The target was the periplasmic heavy metal sensor from Chlorobiales (the sequence may cover only one domain).

Target sequence: MKRIIFFSWLCLIAALPVQAQERTREGLDWTIQQLSARLKLTPEQEKKIEAIIYDTQEALKKDRESAEGNRWALMRAWRERIQEMDAKIESELQDEQKALYEELKKERRERMMQRIRERRGE

Starting minibinder sequence: SDSESREKVNEIFMELAEAFYDVDPDDEDEDEFKKEFERLQKRLAKKYGISEEDVEKIFDLLIDFFFKYPLDL

Backbone model:
Amino acid sequence: MKRIIFFSWLCLIAALPVQAQERTREGLDWTIQQLSARLKLTPEQEKKIEAIIYDTQEALKKDRESAEGNRWALMRAWRERIQEMDAKIESELQDEQKALYEELKKERRERMMQRIRERRGE
Amino acid sequence: SDSESREKVNEIFMELAEAFYDVDPDDEDEDEFKKEFERLQKRLAKKYGISEEDVEKIFDLLIDFFFKYPLDL
């Protein structure tokens, strides 16, 4: 009885990383589509920016593990990674696209605040 | 009431998020951050009539939220 339940529970745990990976990839595809539409990215720019965002997501996963729950380390890592990502993305953009990206960066704070408000209903 | 409690938590969330966005990783060290954050937690606990531990739990949820949705533009 316990061995069967324990084994079934382990199978569910083992499946979580795969499911999380698939959701991360779908979210990245959505993010790239939104960026491309707003910034009018070329296919070459899309590919480079997708790689930059993917690398940032992977770095944040490692930073979260390394911080071991230290709140300052987590907040600092998040801020530094987003700033690095923004700089790398901007380096791939032309001047008109950079101006549009600045508008997206200003909206990031408000979108985050809106999601915080929506989460309270859960 | 439950409505008042949710509004209280939301307001605390917003104040903590504002503080989170005001952190400059180039200008602050860990000790300064801890002191400033401790002052903020005490102020929020007193303002909203909850424990400092409850403010910390709300902050931990905010951090989890930021790391779960870091790149939604």
């Amino acid at each position: 009885m316990k061995r069967i339940i324990f084994f079934s529970w382990l199978c569910l745990i083992a499946a979580l990383p795969v499911q999380a990976q698939e959701r991360t990839r779908e979210g990245l595809d959505w993010t790239i589509q939104q960026l491309s539409a707003r910034l009018k990215l070329t296919p070459e720019q899309e590919k480079k920016i997708e790689a930059i965002i993917y690398d940032t997501q992977e770095a944040l996963k490692k930073d979260r593990e390394s911080a071991e729950g230290n709140r300052w380390a987590l907040m600092r890592a998040w801020r530094e990674r987003i700033q690095e990502m923004d700089a790398k993305i901007e380096s791939e953009l032309q001047d008109e696209q950079k101006a549009l990206y600045e508008e997206l960066k200003k909206e990031r704070r408000e979108r985050m605040m809106q999601r915080i408000r929506e989460r309270r209903g859960e | 009431s439950d409505s008042e409690s949710r509004e209280k938590v939301n307001e605390i969330f917003m104040e903590l998020a504002e503080a989170f966005y005001d952190v400059d990783p180039d200008d602050e060290d860990e000790d300064e951050f801890k002191k400033e954050f401790e002052r903020l937690q005490k102020r929020l606990a007193k303002k909203y009539g909850i424990s400092e531990e409850d403010v910390e739990k709300i902050f931990d949820l905010l951090i989890d939220f930021f790391f779960k949705y870091p790149l939604d533009l």

All structures and binding changes described here came from computational predictions for each variant, not from measurements.

The first round introduced F20→M/F33→I into the binder, and predicted binding held steady. F20, in helix 1, had packed against target M75 and W78, and F33, in helix 2, against target W72 and M75. Both replacements kept only M75. New contacts elsewhere, including binder F59 against target W72, may have offset the lost aromatic packing. The starting design remained the current lead.

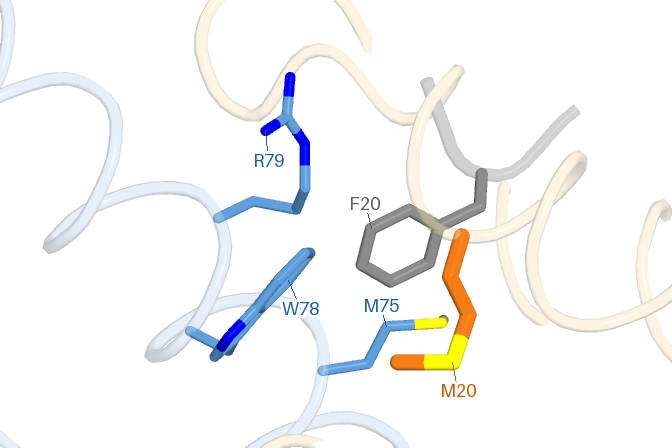
F20→M beside target M75, W78 and R79, with the old side chain in gray, the new one in orange and target residues in blue. The close-ups each come from a single predicted structure, whose polar contacts are dashed; the discussion ignores those that don't recur across predictions.

For the K34→Q variant, binding was expected to be stronger than the current lead's. The helix 2 lysine had made no stable target contact, whereas glutamine hydrogen-bonded to target N70. A neutral amide plausibly suited this site better than a positive charge near target R71. The pose also shifted, bringing binder F20 against target L74 while helix 1 lost contacts with target M113 and I116. This variant became the current lead.

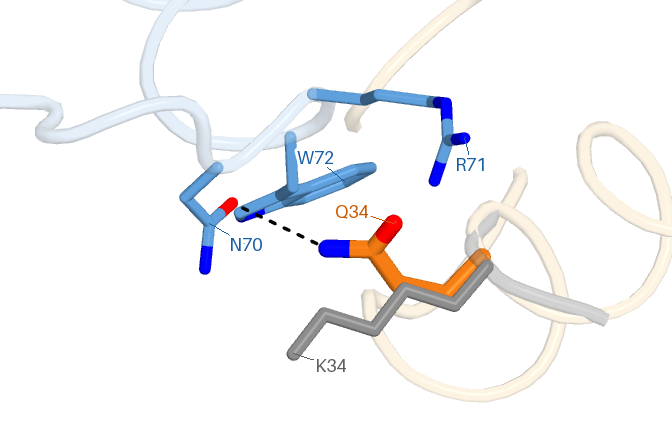
K34→Q with target N70, R71 and W72, the old binder overlaid on the new pose.

With F67→Y/L71→F, binding was predicted to decrease relative to the current lead. In helix 3, tyrosine kept the phenylalanine's packing against target L60, R64, L74 and W78 and added hydrogen bonds to the backbone of the last two. In the tail, L71 had contacted target T31, L35, M85 and Y101; F71 kept only M85 and lay against target I53, T56, Q57 and I82 in a different pose. The larger ring may have fitted the leucine's site poorly, although neither edit was isolated. Both were dropped.

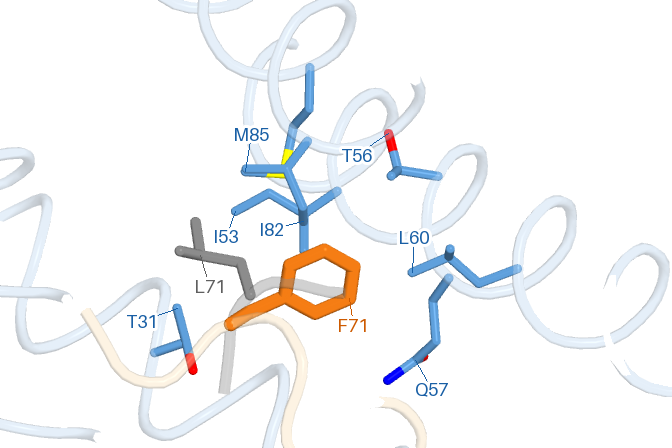
L71→F with target T31, I53, T56, Q57, L60, I82 and M85.

V23→Y/P70→T left predicted binding about unchanged. In the loop after helix 1, tyrosine traded the valine's packing on target M75 and backbone hydrogen bond to target R79 for packing on R79. In the tail, P70 had rested on target T56, Q57, L60 and M85, while threonine hydrogen-bonded to target W78 and also touched I82 and R108. The shifted pose apparently exchanged comparable contacts, and the current lead was retained.

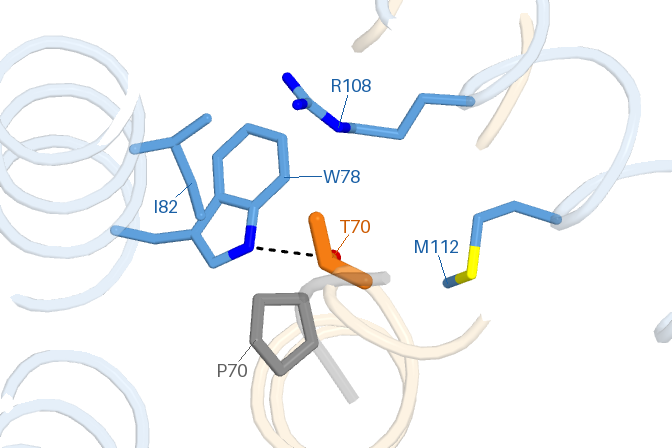
P70→T with target W78, I82, R108 and M112, the old binder overlaid on the new pose.

The E18→M variant was expected to bind on par with the current lead. Both side chains packed against target I116 from helix 1, so the added hydrophobicity seemed to offer little. The edit was not kept.

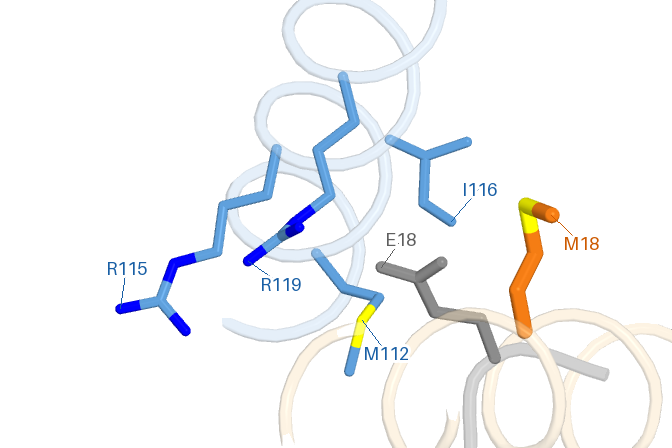
E18→M with target M112, R115, I116 and R119.

Once S5→R/L61→A was introduced, binding was expected to decrease. Position 5, in helix 1, had no lasting target contact in either form, and alanine removed only a marginal contact between helix 3 and target L16. The pose shifted and binder F20 left target L74, but the edited residues' own contacts did not explain the decline. The pair was discarded.

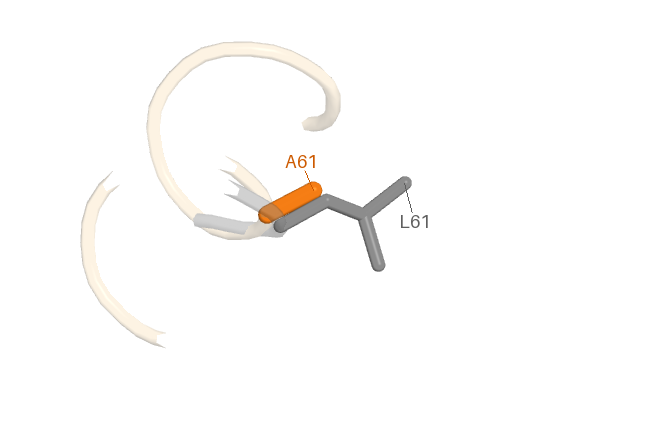
L61→A, the old binder overlaid on the new pose, with no target residue near enough to be drawn.

N10→V/I63→Q worsened predicted binding sharply. N10, in helix 1, had only grazed target I13, and valine made no stable contact. I63, in helix 3, had packed against target R64 and L74, whereas glutamine kept only L74. A polar amide may have been a poor partner for this leucine and the arginine's aliphatic stem, though the edits were not separated. Neither was carried forward.

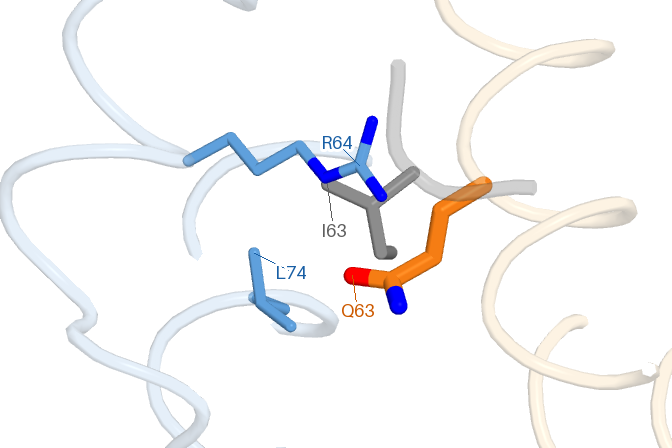
I63→Q with target R64 and L74.

For the E28→D variant, binding was expected to be weaker than the current lead's. Shortening this loop residue removed only a faint contact with target W72, too little to explain the result. In the shifted pose, binder F20 and Y21 lost their packing on target L74 and W78, respectively. E28 was retained.

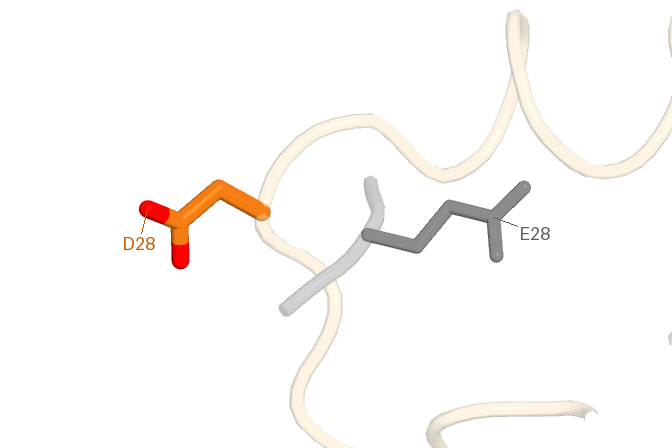
E28→D, the old binder overlaid on the new pose, with no target residue within drawing range.

With I63→Y/F66→V, both in helix 3, binding was predicted to fall far below the current lead's. Y63 kept the packing on target R64 and L74 and added a hydrogen bond to the backbone of target L60. F66 had packed against target W78 and hydrogen-bonded to it through its backbone, while valine lost stable contact altogether. Binder F67 also left target R64 and L74. Loss of the ring at 66 and crowding at 63 were both plausible causes, and the pair was dropped.

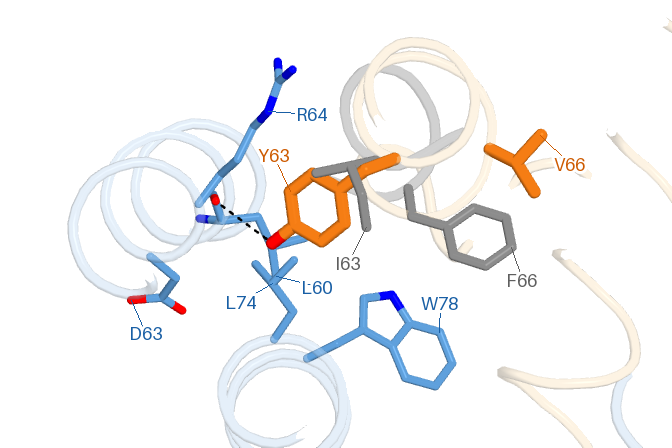
I63→Y/F66→V with target L60, D63, R64, L74 and W78.

Predicted binding worsened with E15→Q/L61→V. Position 15, in helix 1, stayed off the interface, and V61 packed against target I13 where leucine had brushed target L16. As the pose shifted, binder Y21 and V23 lost their backbone hydrogen bonds to target R79, which may have mattered more than either local change. The current lead stood.

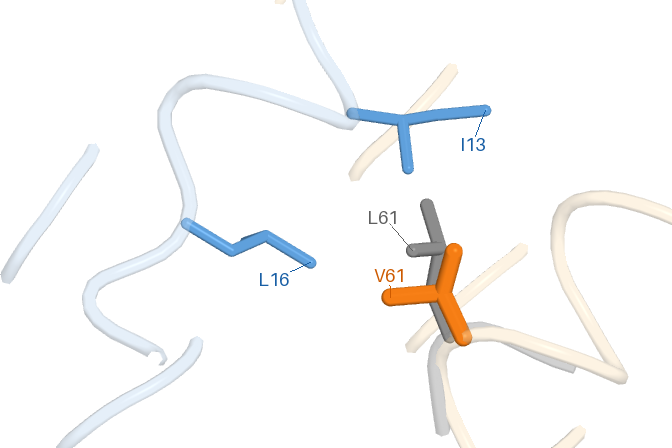
L61→V with target I13 and L16, the old binder overlaid on the new pose.

The D29→G/F67→W variant was expected to bind more weakly than the current lead. Glycine removed a slight loop contact with target W72. Tryptophan kept the phenylalanine's partners, reached target A77 and hydrogen-bonded to the backbone of target L74, yet the binder adopted a different pose. The bulkier ring or a more flexible loop might have been responsible. Neither edit was kept.

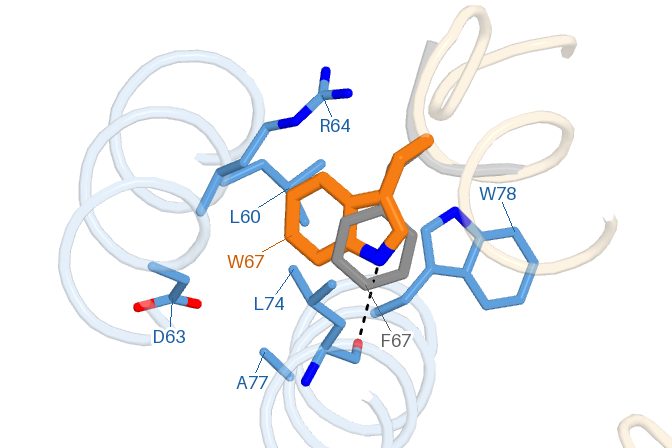
F67→W with target L60, D63, R64, L74, A77 and W78, the old binder overlaid on the new pose.

With V9→L, binding was expected to decrease. Neither residue made stable target contact from this helix 1 position, so the effect was presumably indirect. The pose shifted, breaking the hydrogen bonds from binder Q34 to target N70 and from binder Q41 to target R71. V9 stayed.

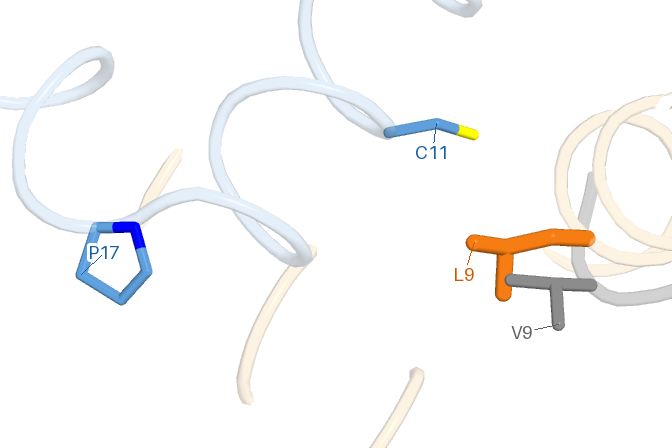
V9→L with target C11 and P17.

P25→V/F67→M markedly worsened predicted binding. The loop proline had packed against target W72, M75 and R76, and valine held none of these contacts. M67 kept the same partners as phenylalanine. Losing the proline's packing and rigidity was a plausible cause, but a cost from removing the aromatic ring could not be excluded. Both edits were set aside.

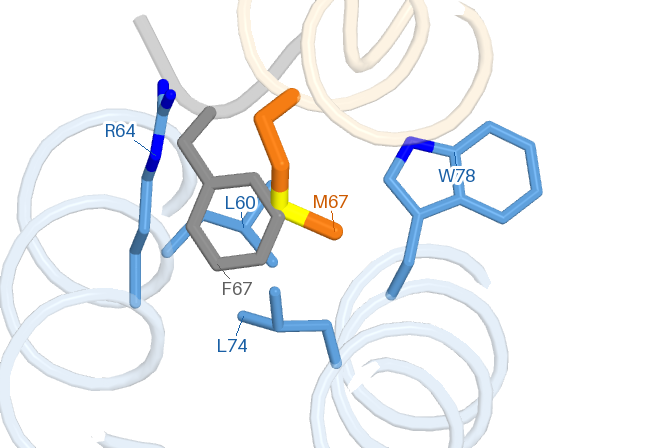
F67→M with target L60, R64, L74 and W78.

For the Y21→P variant, binding was expected to be far weaker than the current lead's. Late in helix 1, tyrosine had packed against target W78 and M112 and made a backbone hydrogen bond to target R79. Proline only skimmed target W78 and R109. It lacks both the aromatic surface and a backbone NH, and probably distorted the helix as well. Y21 was retained.

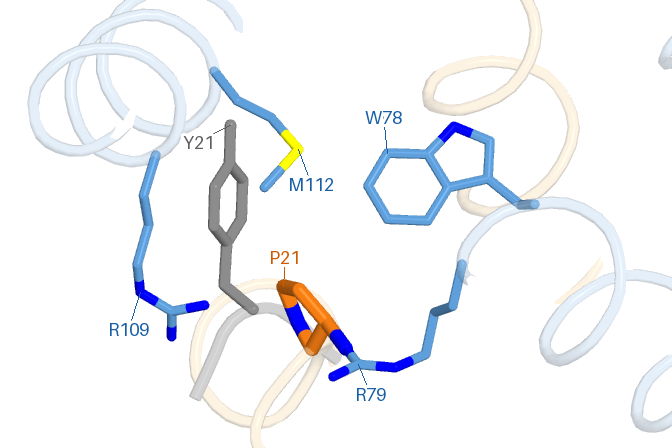
Y21→P with target W78, R79, R109 and M112, the old binder overlaid on the new pose.

Once F67→Y/D72→G was introduced, binding was predicted to increase greatly. Tyrosine again preserved the packing on target L60, R64, L74 and W78 and hydrogen-bonded to the L74 backbone. In the tail, D72 had formed a salt bridge with target R23 and a backbone hydrogen bond to target R108, whereas glycine only lightly touched target R111, M112 and R115. The pose shifted, and helix 1 regained target M113, I116 and R120. Glycine may have let the tail settle more favorably, but F67→Y had also appeared in a weaker pair and neither edit was tested alone. Both entered the current lead.

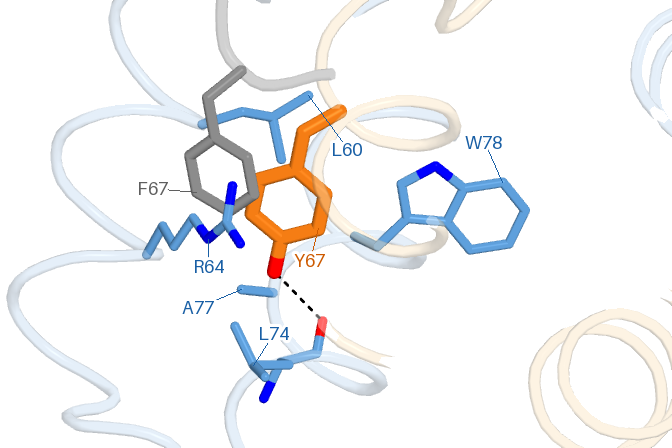
F67→Y with target L60, R64, L74, A77 and W78.

L73→Q lowered predicted binding steeply. The C-terminal leucine had packed against target T31, Q34 and L35, with backbone hydrogen bonds to target T31 and R115. Glutamine kept the R115 bond but moved onto target W30, suggesting that the tail needed a hydrophobic anchor. The edit was dropped.

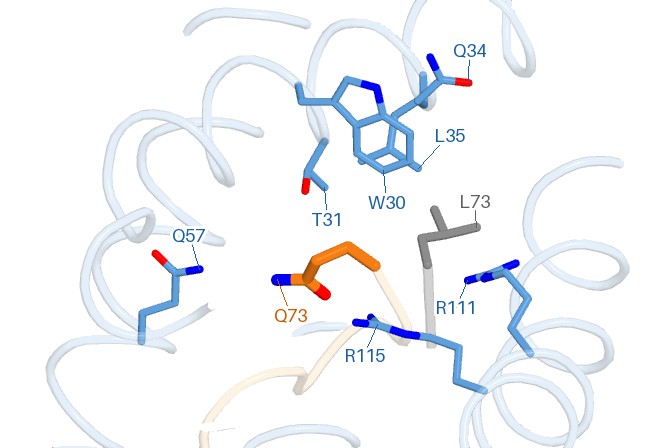
L73→Q with target W30, T31, Q34, L35, Q57, R111 and R115.

The F13→M variant was expected to bind less strongly than the current lead. Methionine kept this helix 1 position's contact with target I116 and added R119, but binder F20 and Y21 lost their packing on target L74 and W78, respectively. The rigid ring may have seated the helix better. F13 was retained.

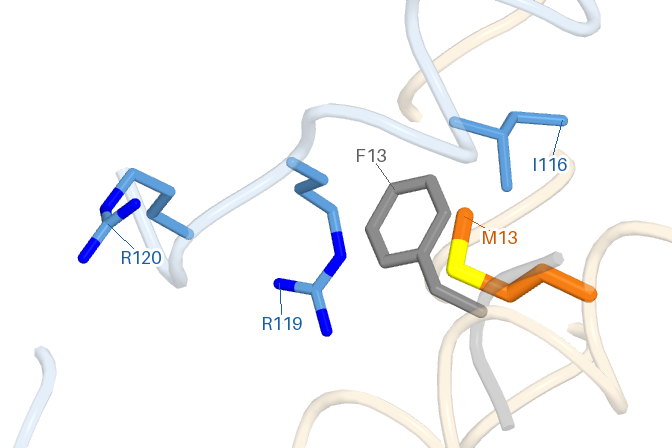
F13→M with target I116, R119 and R120.

The best design overall carried K34→Q/F67→Y/D72→G. It had a confidently modelled interface and was predicted to bind far better than the starting design.

Final sequence: SDSESREKVNEIFMELAEAFYDVDPDDEDEDEFQKEFERLQKRLAKKYGISEEDVEKIFDLLIDFFYKYPLGL

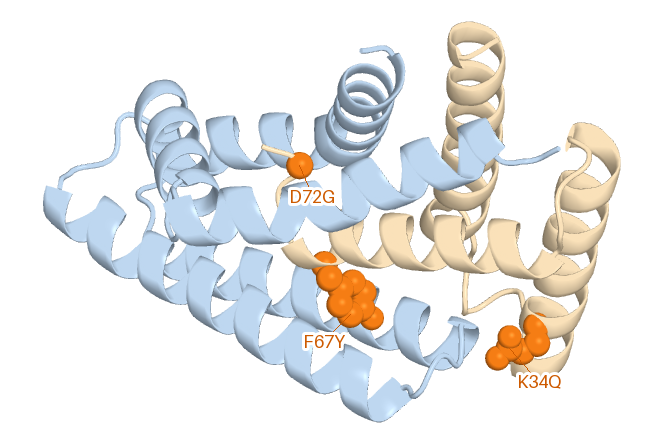
The final complex, with the target in pale blue, the binder in pale orange and side chains that differ from the start as orange spheres.

The predictions favored a hydrophobic, largely aromatic binder surface around target L74, M75, W78 and M112, supplied by binder F20, Y21, I63, F66 and Y67, with F13 against target I116 and P25 against target M75 and R76. At the edge, they favored a neutral hydrogen-bonding residue at binder position 34, facing target N70. Binder D22, E56 and D64 paired with target R109, R71 and R64, respectively, although these salt bridges were never edited. In the tail, the preferred pattern was leucine at 71 and 73, with glycine between them when paired with Y67.

Single edits argued against proline at binder position 21, a polar residue at 73 and methionine at 13. Paired edits suggested, less firmly, avoiding the loss of P25, I63 or F66, or extra bulk at 71. Even conservative changes outside the interface, at 9 and 28, shifted the pose and weakened predicted binding, and additional contacts at an edited residue did not by themselves signal a better design.